# A helical minibinder against a Campylobacter DJ-1 family protein

The binder covers a surface of this Campylobacter DJ-1 family protein made of loops and neighbouring helical segments, where leucine, proline and aromatic side chains lie among polar and charged ones. The binder is a 69-residue minibinder with three helices.

Target sequence: MANVAVILAQGFEEIEAISVIDVLRRGGVNVLALGLDGLEIKGAHGLSVMADGLFEKTDFGQIDMIILPGGLPGADNLAKNTRLKELLADFNAKGKKLGAICAAPMVLGRAGTISGAYTCYPGFESQVSQDAPSQDNVVTNMNITTSRGPATAMEFALACLSELTSKQNADEIAKGLLFNK

Starting binder: SARERARRRFRRLLPELVELYKNGGSREEMAAVSDQIYEIFEAADDELTVEMWDEWRRKVGAQVALDDQ

Structures and outcomes alike are computed rather than measured, with each effect drawn from a comparison of predicted interfaces. Each design is made from, and compared with, the best one so far, called the reference.

## Helix 2 and the end of helix 3

S34H replaces a helix 2 serine that hydrogen-bonds to target Ser126. The prediction places it below the reference. Histidine keeps that bond, bonds to the target's Gly123 backbone and rests against Gly123, Phe124 and Gln127, so the ring may crowd a spot better suited to a small residue.

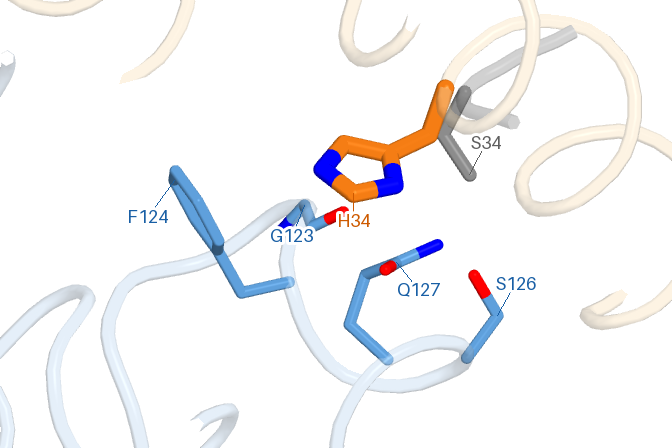
S34H, with the old side chain in gray, the new one in orange, and target Gly123, Phe124, Ser126 and Gln127 in blue. Dashes in these pictures mark polar contacts in a single prediction; the text goes by what most predictions agree on, which may be fewer bonds.

A31V enlarges a helix 2 alanine that only grazes target Ser126. The variant's modelled binding underperforms the reference. Valine presses against that serine, and its branched shape may suit the helix poorly.

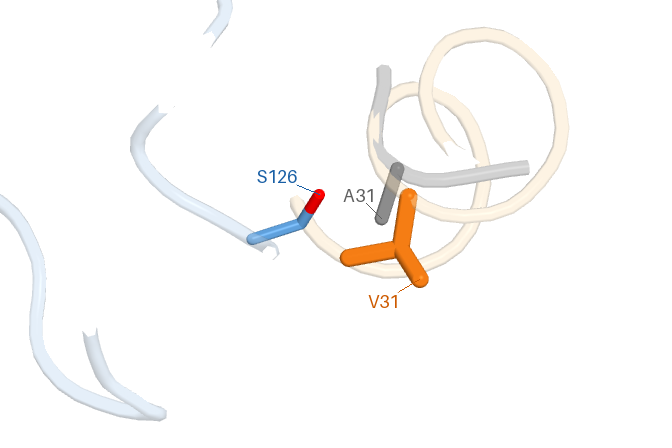
A31V beside target Ser126.

D68E lengthens an aspartate at the end of helix 3 that has no lasting target contact. With this edit, the binder is expected to bind better. Glutamate forms a salt bridge with target Arg148, probably because the extra methylene brings its charge within reach. The edit is carried forward.

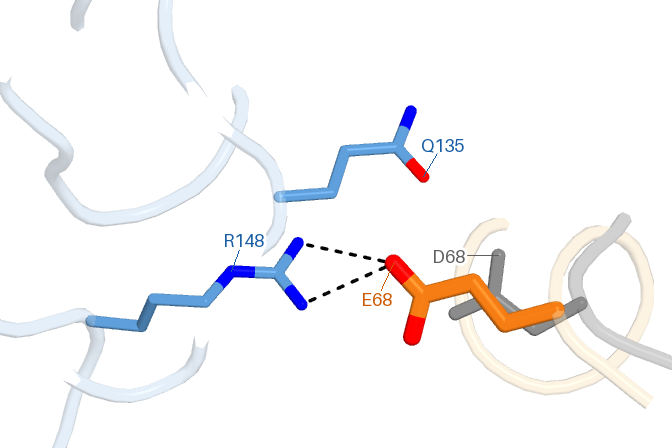
D68E with target Gln135 and Arg148.

Y38I replaces a helix 2 tyrosine that hydrogen-bonds to target Asp76 and lies against target Met106, Phe124 and Gln127. The edit is a predicted improvement and joins the reference. Isoleucine retains only the Phe124 and Gln127 contacts. Binder Trp53 now reaches target Cys102, while binder Arg57 loses a salt bridge to target Glu13. A compact nonpolar side chain may let the neighbouring residues settle better.

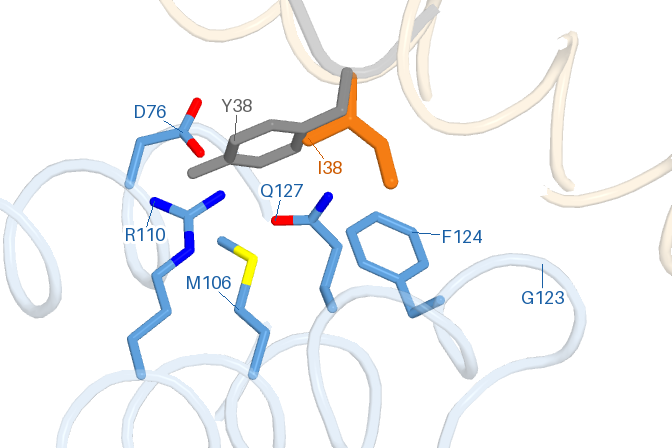
Y38I among target Asp76, Met106, Phe124 and Gln127.

## Binder positions 31, 41 and 42

E42W replaces a helix 2 glutamate that forms a salt bridge with target Arg110 but sits near the like charge of target Asp76. Per the model, recognition probably stays intact, and the reference is unchanged. Tryptophan lies across target Asp76, Ala79, Lys80 and Arg110, with a backbone hydrogen bond to Lys80. Added packing and relief of repulsion may offset the lost bridge.

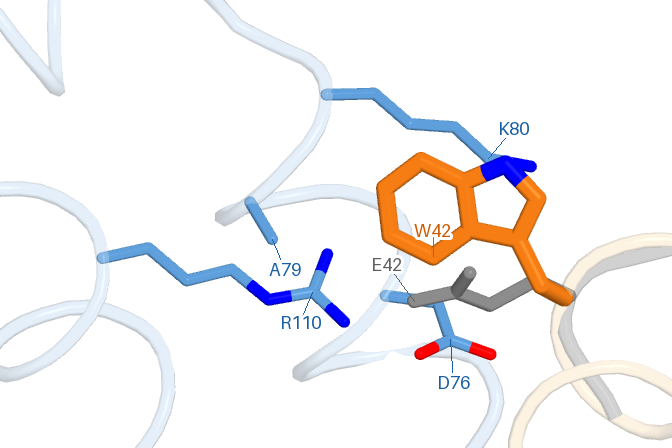
E42W with target Asp76, Ala79, Lys80 and Arg110.

A31H puts a ring where binder Ala31 brushes target Ser126. The prediction places it level with the reference, so alanine stays. Histidine makes fuller contact with that serine, to no apparent benefit.

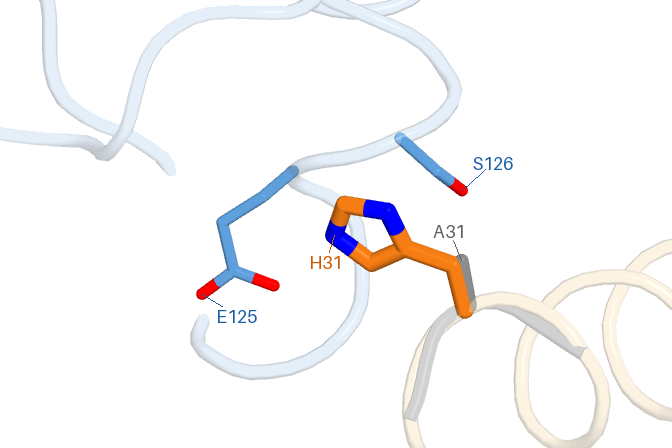
A31H near target Glu125 and Ser126.

E42S shortens the binder glutamate lying between target Asp76 and Arg110. Its computed binding parallels the reference, and it is not kept. Serine hydrogen-bonds to target Asp76 and, through the backbone, to target Lys80, while binder Trp53 loses target Cys102. An attraction and a repulsion disappear together, plausibly cancelling.

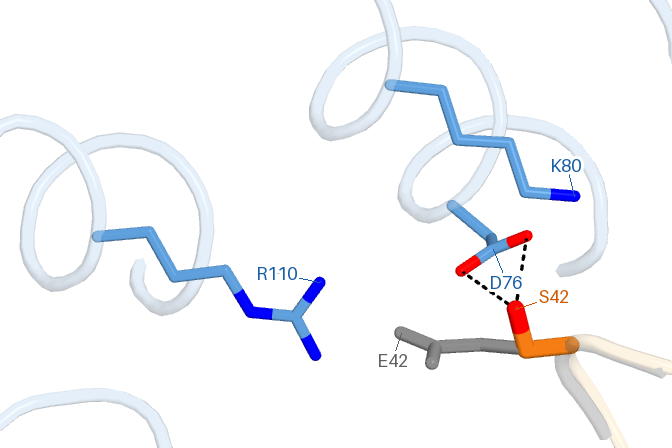
E42S with target Asp76, Lys80 and Arg110.

A31S adds a hydroxyl to the binder alanine at the edge of target Ser126. The binder is expected to bind about equally well, and the reference stands. Serine makes as little contact as alanine does.

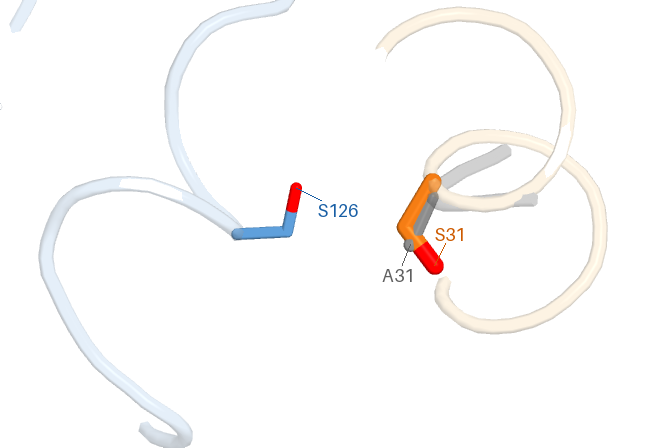
A31S beside target Ser126.

F41R puts a charge in place of a helix 2 phenylalanine that rests on target Leu72. It is a large predicted setback. Arginine still touches Leu72 and pairs with target Asp76, but approaches the positive target Arg110. Binder Ser34, Ile38 and Val50 lose contacts, although binder Tyr21 and Arg27 gain hydrogen bonds. The salt bridge probably cannot repay the cost of placing a charge against a nonpolar patch.

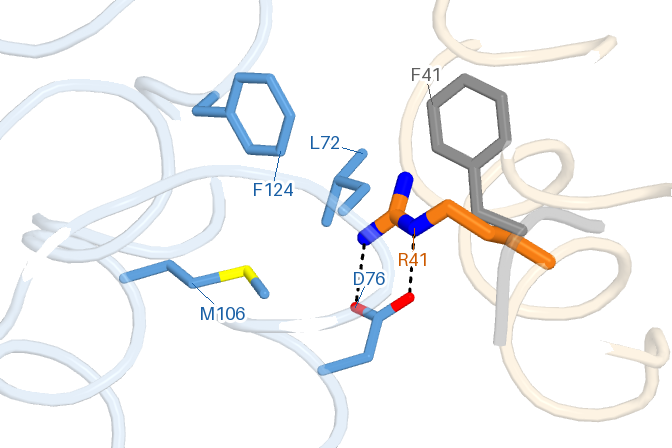
F41R with target Leu72, Asp76, Met106 and Phe124.

A31R brings a long, charged side chain to where binder Ala31 skims target Ser126. Per the model, it probably impairs recognition. Arginine leans on that serine, while binder Ser34 loses its bond to the target's Gly123 backbone and binder Trp53 loses target Cys102. This suggests a small shift in seating, though size alone is no explanation, since histidine is tolerated.

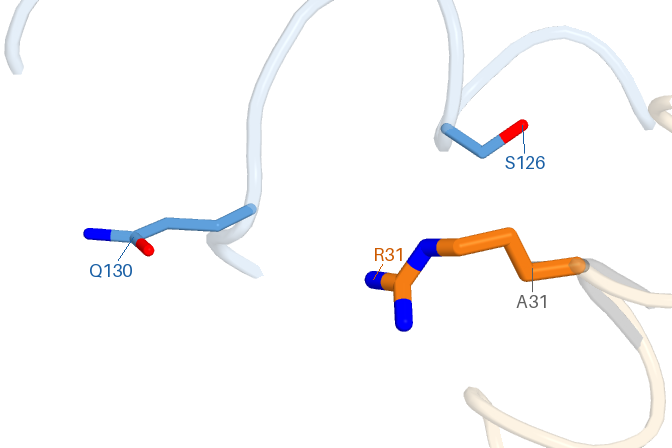
A31R near target Ser126 and Gln130.

## The face formed by helices 2 and 3

R27N, D35Q and T49Y come together. In helix 2, Arg27 bonds to the backbone of target Gln130 and Asp131 and touches target Ala132, while Asp35 bonds to target Ser126 and Gln127. In helix 3, Thr49 lies against target Leu72 and Pro73. The prediction places this design far below the reference. The model cannot place the binder reliably, so new contacts are unknown and no single edit can be blamed.

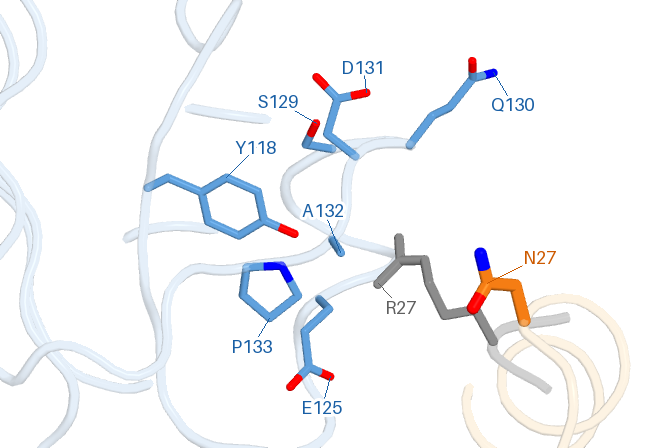
R27N, with the variant laid onto the earlier design's pose, near target Gln130, Asp131 and Ala132.

F41M, D54K and G61E alter the binder's phenylalanine on target Leu72, a helix 3 aspartate hydrogen-bonded to target His45, and a helix 3 glycine that grazes target Tyr121. Modelled binding falls far short of the reference. No dependable arrangement emerges. Losing the ring or reversing the aspartate's charge could matter, but this design does not separate the edits.

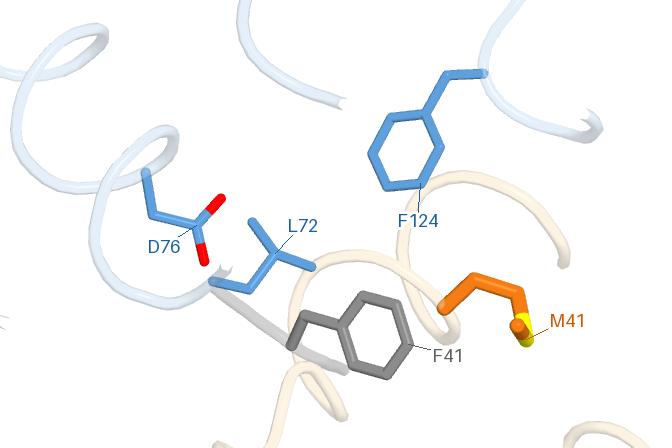
F41M, with the variant laid onto the earlier design's pose, near target Leu72, Asp76 and Phe124.

F41K changes only the binder phenylalanine that covers target Leu72. With it, the binder is expected to bind far worse. Lysine touches target Leu72 and Phe124 and forms a salt bridge with target Asp76. As with arginine, a flexible charged chain seems a poor substitute for a nonpolar ring.

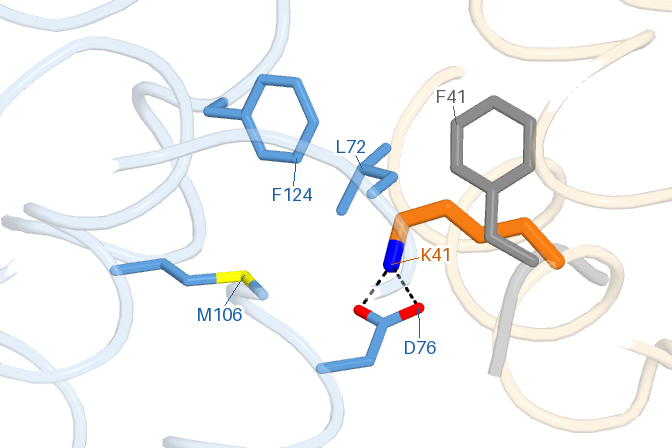
F41K with target Leu72, Asp76, Met106 and Phe124.

## Around target Tyr121, Asp76 and His45

R57Q removes the charge from a helix 3 residue lying against target Tyr121. It is a predicted improvement and is carried forward. Glutamine keeps that contact, and binder Asp54 now also nestles against target His45. The shorter, neutral side chain may allow a closer fit there.

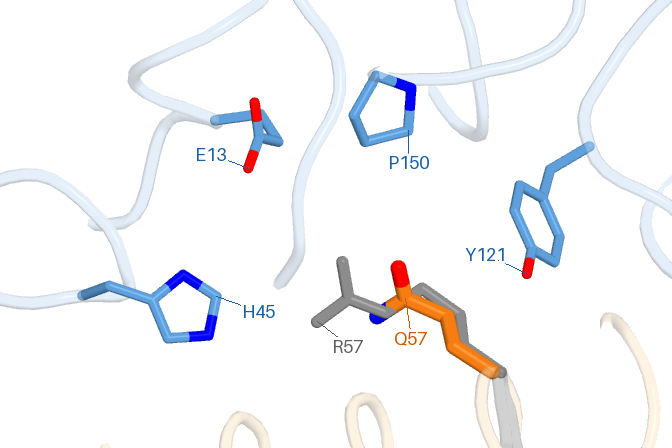
R57Q with target Glu13, His45, Tyr121 and Pro150.

M30I, W53F and W56Y are made together. Met30, in helix 2, has no persistent target contact. In helix 3, Trp53 touches target Leu72, Cys102, Tyr121 and Phe124, while Trp56 touches target Tyr121, Gly123 and Phe124 and bonds to the target's Pro122 backbone. Per the model, the combination probably enhances recognition, and it becomes the reference.

Binder Ile30 stays clear of the target, and Phe53 keeps all its partners except target Tyr121. Binder Tyr56 retains the Tyr121 contact and the backbone bond, and binder Ser34 gains packing against target Gly123. Smaller rings may fit this surface more snugly, although no edit can be credited alone.

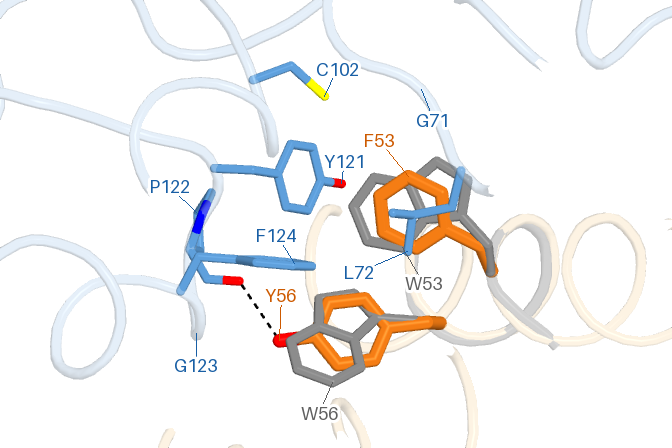
W53F and W56Y among target Leu72, Cys102, Tyr121, Pro122 and Phe124.

E42S returns on this reference, where the binder's glutamate touches the like-charged target Asp76 and pairs with target Arg110. The prediction places it level with the reference, so glutamate stays. Serine hydrogen-bonds to Asp76, and binder Phe41 loses target Phe124. Gains and losses again appear to balance.

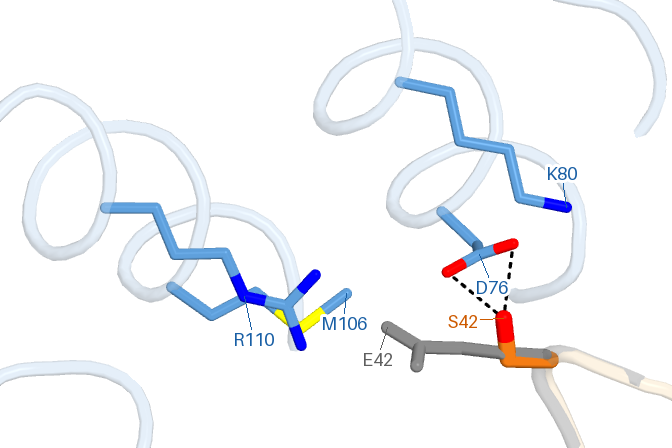
E42S with target Asp76, Lys80, Met106 and Arg110.

D54L replaces the binder aspartate that both touches and hydrogen-bonds to target His45. Its computed binding greatly underperforms the reference. The binder's placement becomes too uncertain to read contacts. Leucine's side chain cannot hydrogen-bond, which suggests that the polar pairing helps locate helix 3.

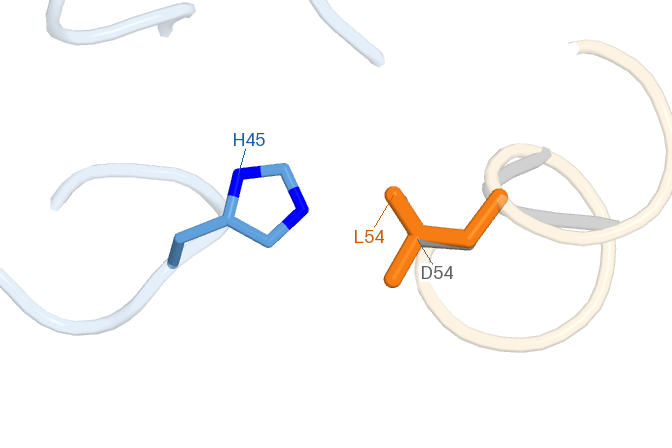
D54L, with the variant laid onto the earlier design's pose, beside target His45.

## The whole interface

The best design carries M30I, Y38I, W53F, W56Y, R57Q and D68E. It is predicted to bind far better than the start, with a confidently modelled interface.

Final binder: SARERARRRFRRLLPELVELYKNGGSREEIAAVSDQIIEIFEAADDELTVEMFDEYQRKVGAQVALDEQ

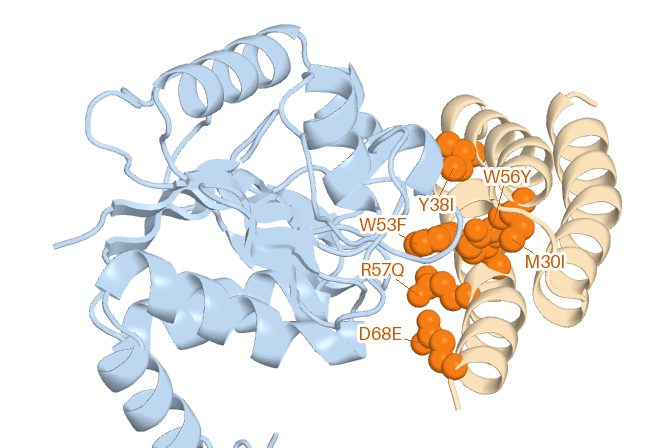
The final complex, with the target in pale blue, the binder in pale orange and side chains that differ from the start as orange spheres.

The predictions favor a nonpolar centre over target Leu72, Cys102 and Phe124, supplied by binder Ile38, Phe41 and Phe53. Beside it, binder Tyr56 meets target Tyr121 and Pro122, although the smaller rings at 53 and 56 are supported only jointly with Ile30. Around this centre, they favor an aspartate at binder position 54 for target His45, a neutral glutamine at 57 beside target Tyr121, and a glutamate at 68 long enough to reach target Arg148.

Binder position 34 prefers serine to histidine, position 31 accepts alanine, serine or histidine, and position 42 tolerates very different side chains. The predictions disfavor valine or arginine at 31 and, most strongly among single edits, a positive charge at 41 or leucine at 54. Added contacts alone do not ensure better predicted binding.